The target was a TrkA C-terminal domain-containing protein from Staphylococcus aureus, possibly a single domain of it: IDSGIEIFSSYLSNKILLKGLIETHNMLNLLSNVETSLYEIQMLNYKYENIQLRNFPFGGDIIFVRIIRNNESIVPHGDTQLRYGDRLIVTGAKEYVDELKQELEFYF

The starting binder was a nanobody (VHH) of 116 residues: QVQLQESGGGLVQAGGSLRLSCVASGRNDSIDQSVWFRQAPGKERKFVAAIKGSKTDYAESVKGRFTISRDNAKNTVHLQMNSLKPEDTAVYYCHSVFERDGESYWGKGTQVTVSS

Here is the predicted structure of the unmutated complex.
Amino acid sequence: IDSGIEIFSSYLSNKILLKGLIETHNMLNLLSNVETSLYEIQMLNYKYENIQLRNFPFGGDIIFVRIIRNNESIVPHGDTQLRYGDRLIVTGAKEYVDELKQELEFYF
Amino acid sequence: QVQLQESGGGLVQAGGSLRLSCVASGRNDSIDQSVWFRQAPGKERKFVAAIKGSKTDYAESVKGRFTISRDNAKNTVHLQMNSLKPEDTAVYYCHSVFERDGESYWGKGTQVTVSS
Repeated sequence: IDSGIEIFSSYLSNKILLKGLIETHNMLNLLSNVETSLYEIQMLNYKYENIQLRNFPFGGDIIFVRIIRNNESIVPHGDTQLRYGDRLIVTGAKEYVDELKQELEFYF
Repeated sequence: QVQLQESGGGLVQAGGSLRLSCVASGRNDSIDQSVWFRQAPGKERKFVAAIKGSKTDYAESVKGRFTISRDNAKNTVHLQMNSLKPEDTAVYYCHSVFERDGESYWGKGTQVTVSS
């Protein structure tokens, strides 16, 4: 009856999801490595105070994962403003992260 | 524990002067960069002045009136504020980056009120 179909459908969905997790072992490894490839940058360039991320003039492929501000974690969006003293958690190719670090942790 | 403490704020009439100080405690090593910001109620925090080594920079609204300086012997950063205007009314915050390890700290802020 309907409950039997629902239970079987739920069991099948869980089985498909578990199989997907097993078959994406390389993706799980990549996600673990992505987490270990997170970089922290201090926002110490006062000329970028209050600039929105969508307006930030940086051409490298960088993802802003989190902003730590006043000991609070913020999920950034395009309208999120950079504030002096922020700790930015980013990911991307190391060469772009290093360029971003030079731009944001450099002042004058 | 490392702390920055601002002092020298208060109430002053327009045209007057105040000298703010930002004193670091808990470490004695050299400060690399210091910046003053201010925030008026209901407004965004704004850059005021910066010092790094012998280089200084100022917001356009304070150029010629404010002077940032550093006393390395006392590990203290100053903001001399002359020809004060009511528009300068705000809480003033200092931030310093230490040269040895790149760690940085905010002060707690000091109120500056400029009356007409």

The site combined target loop residues, including L44, Y46, E49, N50, Y84, Y107 and F108, with strand residues such as Q42 and R87. The nanobody met it with all three CDRs and part of its framework. Binder residues V35, F37, H95 and W106 gathered around the target's Y84, while CDR2 faced the target's Y46 and F108. Numbering is sequential along each chain and follows no antibody scheme.

All structures and effects described here are unverified predictions from a structural model. Each candidate added one mutation to the parent sequence, the best design up to that point, and was compared with it.

## Candidate 1: D57Y

D57Y, in CDR2, was predicted to impair binding. The aspartate had hydrogen-bonded to the target's Y46 and rested against both Y46 and F108. Tyrosine kept only the F108 contact, and binder residues Q33, F37 and E44 also lost interactions. The bulky ring probably could not replace a short hydrogen-bond acceptor beside Y46, and the parent sequence was retained.

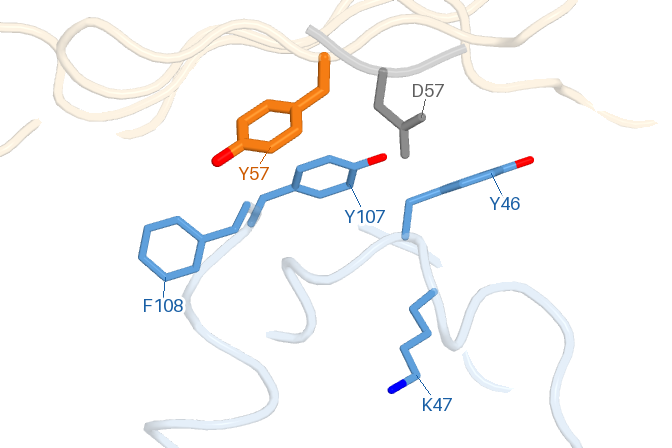
D57Y near target Y46, K47, Y107 and F108, with the old side chain in gray, the new one in orange and target residues in blue. Here and below, any dashes link polar atoms that lie close in one sampled model; only those that persist from model to model count as bonds in the text.

## Candidate 2: D32I

Predicted binding was essentially unchanged by D32I in CDR1. Neither aspartate nor isoleucine made lasting contact with the target, so the added hydrophobic surface apparently had nothing to cover. The mutation was not kept.

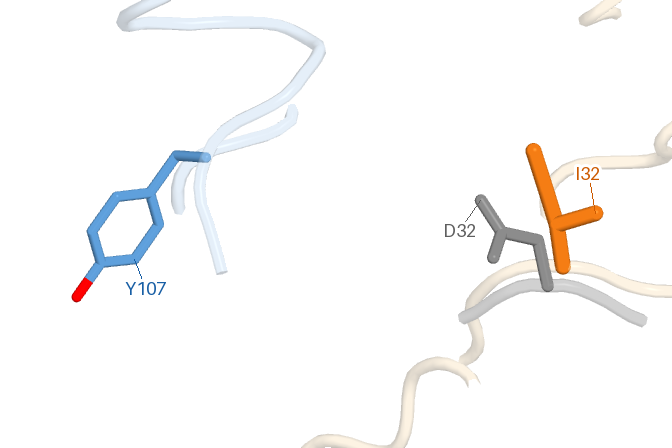
The binder's D32I mutation, shown with target Y107.

## Candidate 3: H95Y

With H95Y in CDR3, binding was predicted to be impaired. Histidine had lain against the target's Y84, and tyrosine reached L44 as well. However, binder Q33 lost its hydrogen bond to the target's L44 backbone, and the backbone of binder G102 lost its bond to target Q42. The larger ring may have displaced its neighbours, so H95 stayed.

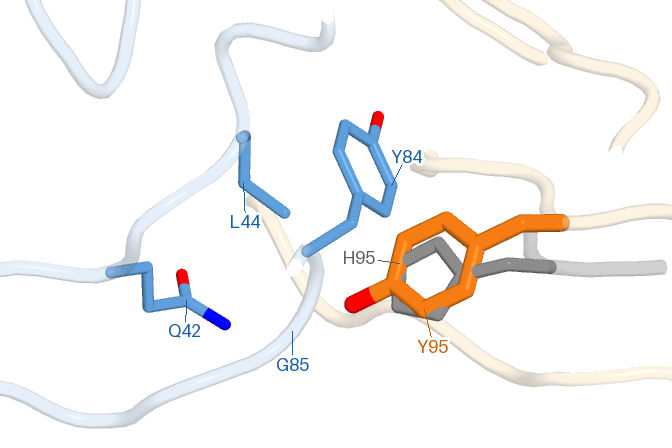
H95Y among target residues Q42, L44, Y84 and G85.

## Candidate 4: E103Q

The CDR3 mutation E103Q had little effect on predicted binding. Glutamate had formed a salt bridge with the target's R87, whereas the neutral glutamine found no stable partner. The bridge seemed to contribute little, as is common when water competes for charged groups. The parent sequence kept its glutamate.

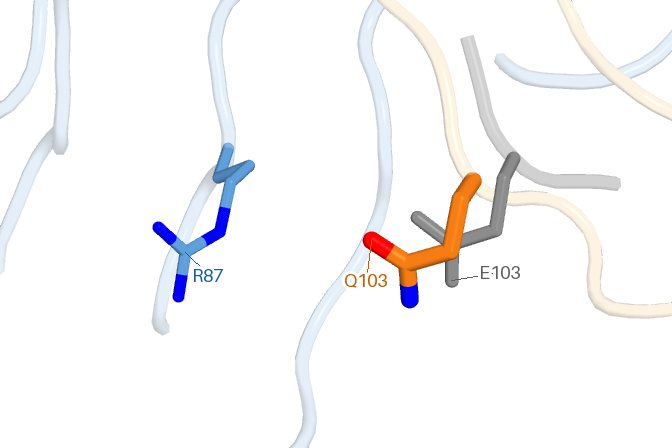
E103Q opposite the target's R87.

## Candidate 5: I51L

I51L, in CDR2, was predicted to leave binding about the same. Both isomers only grazed the target's F108. A salt bridge appeared between binder D57 and target K47, but it brought no evident benefit, and the mutation was set aside.

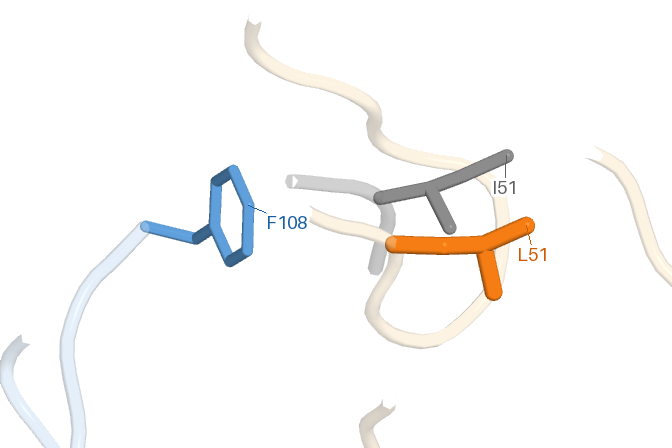
I51L beside the target's F108.

## Candidate 6: T56K

No appreciable change in binding was predicted for T56K, also in CDR2. Like threonine, lysine merely brushed the target's F108. This peripheral position appeared to tolerate extra length and charge without using either, and T56 was retained.

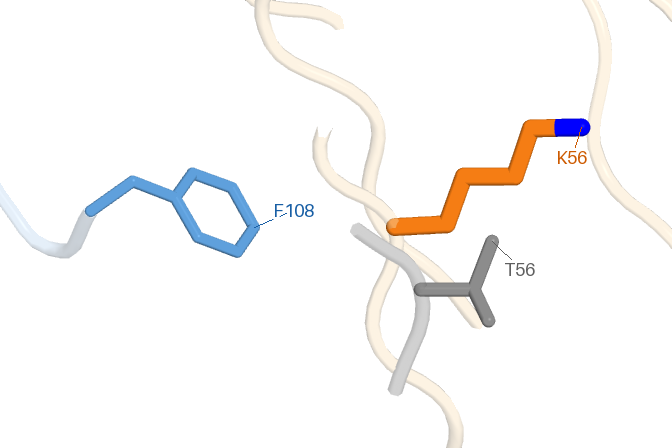
T56K, shown with target F108.

## Candidate 7: D57K

Reversing a CDR2 charge with D57K was predicted to impair binding. Lysine preserved the aspartate's close contact with the target's Y46 and F108, but not its hydrogen bond to Y46. As with tyrosine, that loss was a plausible cause, and a positive charge near the target's K47 may have added to the cost. D57 remained.

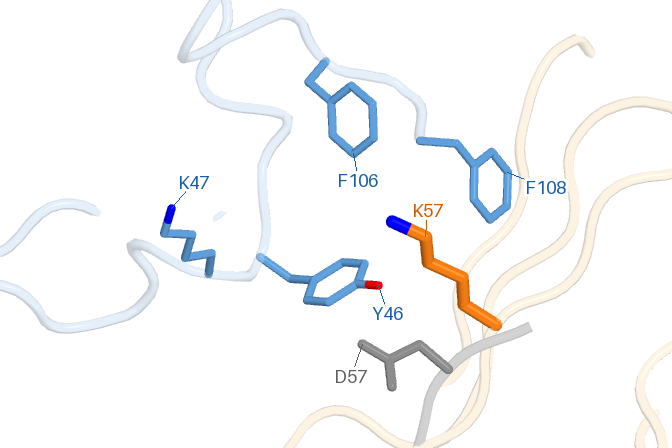
D57K with target residues Y46, K47, F106 and F108.

## Candidate 8: S34T

S34T, in CDR1, was predicted to improve binding. Neither serine nor threonine engaged the target directly, but the neighbouring binder residue Q33 gained a hydrogen bond to target Y107. Threonine's branched side chain may have steadied the local backbone, an indirect effect that the contacts could not confirm. This candidate became the parent sequence.

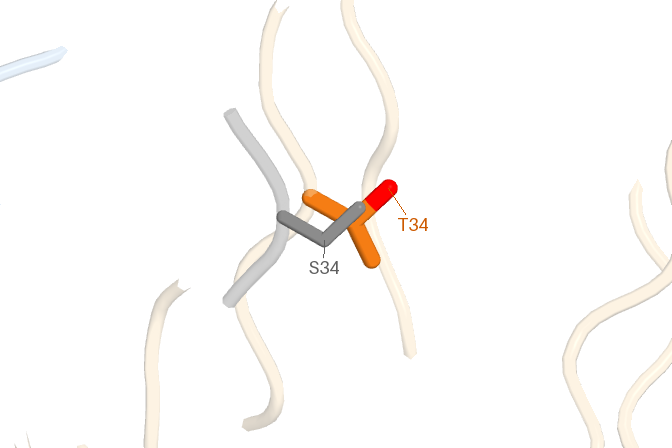
S34T, with no target residue close enough to be drawn.

## Candidate 9: V35I

The model predicted that V35I in CDR1 would strongly impair binding. Isoleucine sat against the target's Y46 and Y84, just as valine had. Elsewhere, binder Q33 lost its bond to target Y107, and binder E44 and R45 lost their hold on target N50. Even one extra carbon may have been enough to prop the surfaces apart, and the mutation was discarded.

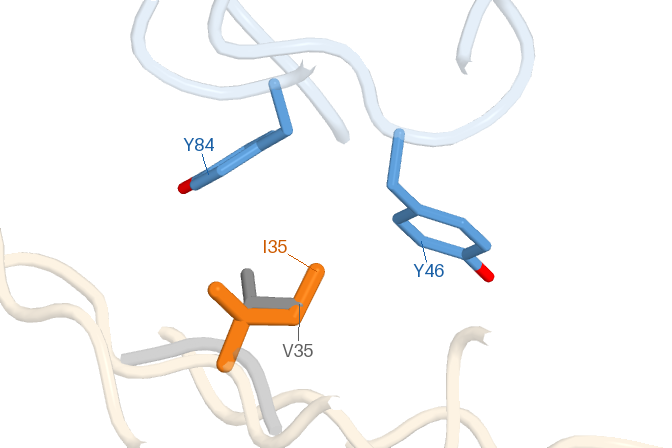
V35I with the target's Y46 and Y84.

## Candidate 10: H95F

Binding was predicted to be impaired by H95F in CDR3. Phenylalanine kept histidine's contact with the target's Y84 and extended to L44 and G85, while the bond between binder Q33 and target Y107 disappeared. As with tyrosine, touching more of the target did not help, which suggested that histidine's smaller, polar ring fitted better. The parent sequence was unchanged.

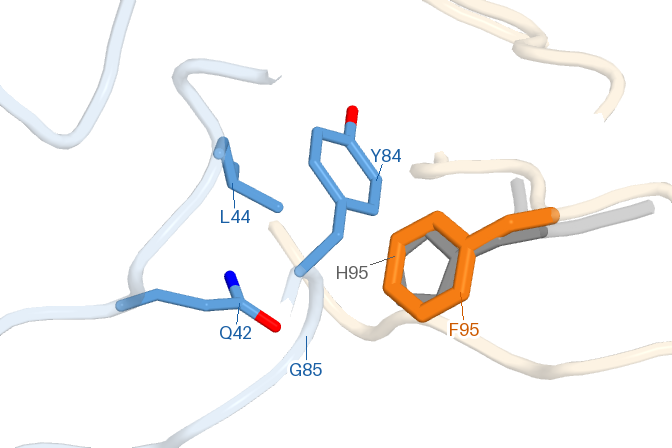
H95F among target residues Q42, L44, Y84 and G85.

## Candidate 11: K55R

For K55R in CDR2, the prediction was impaired binding. Both side chains lay along the target's F108. With arginine, however, binder A50 parted from F108, and binder E44 and R45 no longer engaged target N50. The broader guanidinium group may have shifted how the nanobody sat despite preserving the charge, and lysine was kept.

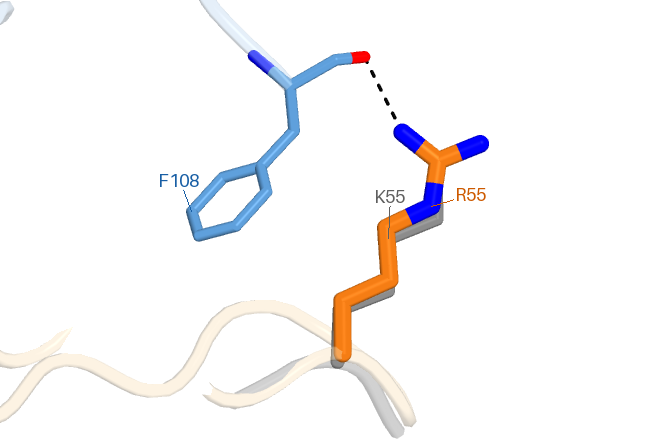
K55R next to the target's F108.

## Candidate 12: V35G

V35G was predicted to impair binding severely. Removing this CDR1 side chain abolished its contacts with the target's Y46 and Y84, probably leaving a gap. Binder Q33 also lost target Y107, and binder E44 lost target N50. Taken with the isoleucine result, this pointed to a space closely matched to valine, which stayed.

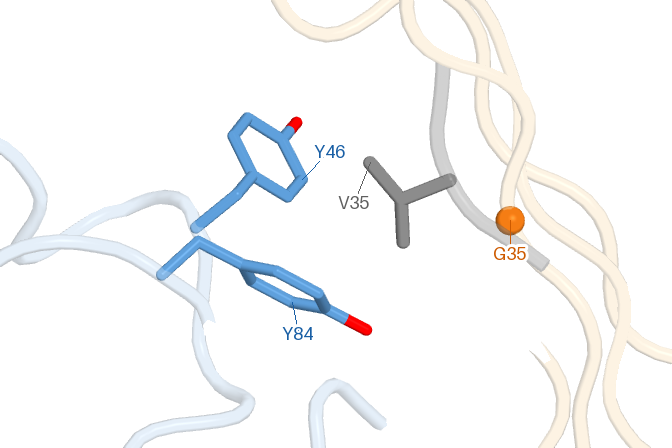
V35G, shown with target Y46 and Y84.

## Candidate 13: D57R

A large impairment of binding was predicted for D57R in CDR2. Arginine gave up both the hydrogen bond and the close contact with the target's Y46, resting against F108 instead. Binder V35 also came away from target Y46, and binder Q33 from target Y107. Tyrosine, lysine and arginine were all larger than aspartate, lacked its negative charge and lost the Y46 bond, so any of these features could have mattered. D57 was again retained.

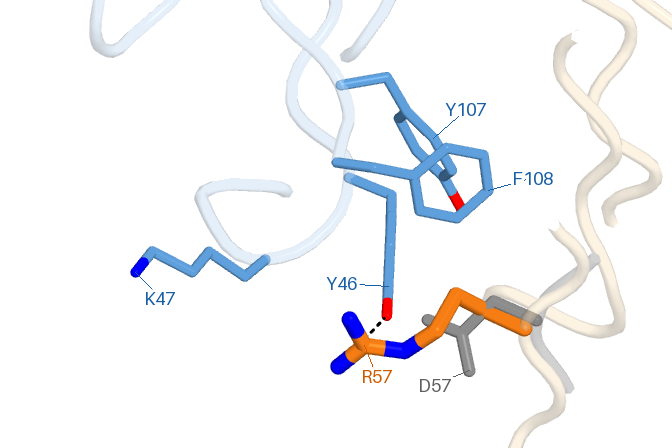
D57R with target residues Y46, K47, Y107 and F108.

## Candidate 14: Q33T

Q33T, in CDR1, made almost no difference to predicted binding. Glutamine had hydrogen-bonded to the target's Y84, Y107 and L44 backbone, whereas the shorter threonine only skimmed Y84. Those bonds therefore seemed dispensable, which cast doubt on the Y107 bond as an explanation for earlier gains or losses. The mutation was not carried forward.

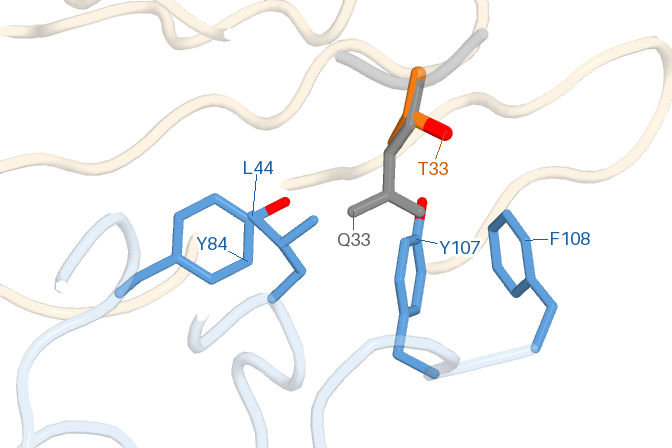
Q33T near target L44, Y84, Y107 and F108.

## Candidate 15: G102Q

G102Q in CDR3 was predicted to impair binding. The backbone hydrogen bond to the target's Q42 survived, and the new side chain added no contact. Binder Q33 lost its bond to target Y107, but Q33T had shed that bond harmlessly, so the contacts did not explain the result. The loop may have needed glycine's conformational freedom, and G102 stayed.

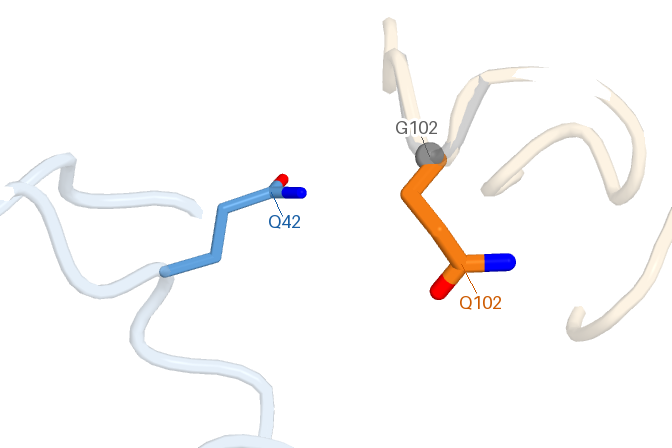
G102Q beside the target's Q42.

## Candidate 16: Q33R

With Q33R in CDR1, binding was predicted to improve. Arginine gave up glutamine's hydrogen bonds to the target's L44, Y84 and Y107, and bonded instead to the backbone of E105, in a target helix. Since threonine had dropped the old bonds without benefit, the gain probably came from arginine itself, whose long side chain could carry a charged donor to a backbone carbonyl. The mutation was kept.

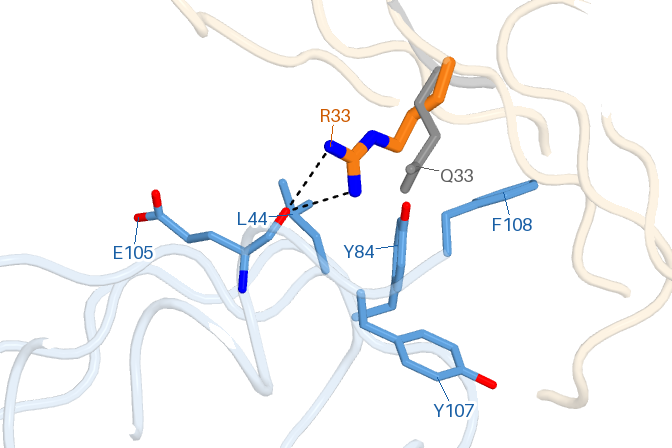
Q33R with target residues L44, Y84, E105, Y107 and F108.

## The final design and the target's preferences

The best design carried Q33R+S34T and was predicted to bind far better than the starting nanobody, with a confidently modelled interface. Its sequence was: QVQLQESGGGLVQAGGSLRLSCVASGRNDSIDRTVWFRQAPGKERKFVAAIKGSKTDYAESVKGRFTISRDNAKNTVHLQMNSLKPEDTAVYYCHSVFERDGESYWGKGTQVTVSS

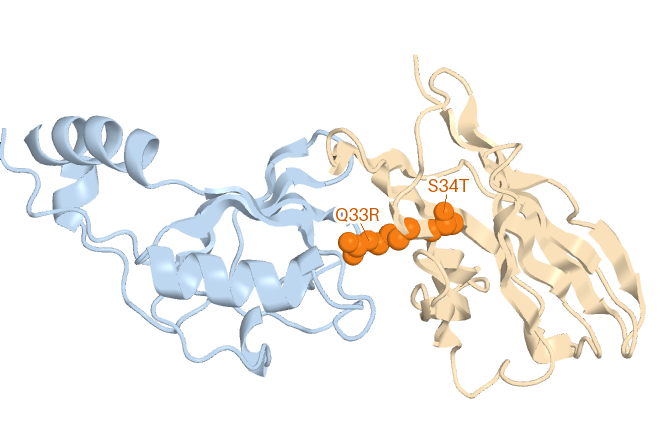
The final complex, with the target in pale blue, the binder in pale orange and the mutated side chains as orange spheres.

The predictions favored a close fit around the target's Y46 and Y84. On the binder, this meant a small hydrophobic valine at 35, a compact histidine at 95 and a short, acidic aspartate at 57 to hydrogen-bond with Y46. They also favored lysine at 55 against target F108, glycine at 102 by target Q42, threonine at 34, and arginine at 33 reaching the target's E105 backbone.

Binder framework residues F37, F47 and W106 added aromatic contact with the target's tyrosines, while E44 and R45 made polar links around target E49, N50 and Q81. These were never mutated, so their preferences remained untested. Binder positions 32, 51, 56 and 103 each tolerated the one substitution tried.

The changes to avoid, according to the predictions, were enlarging or removing the side chain at 35, larger aromatic rings at 95, bulky or positive residues at 57, arginine at 55 and glutamine at 102.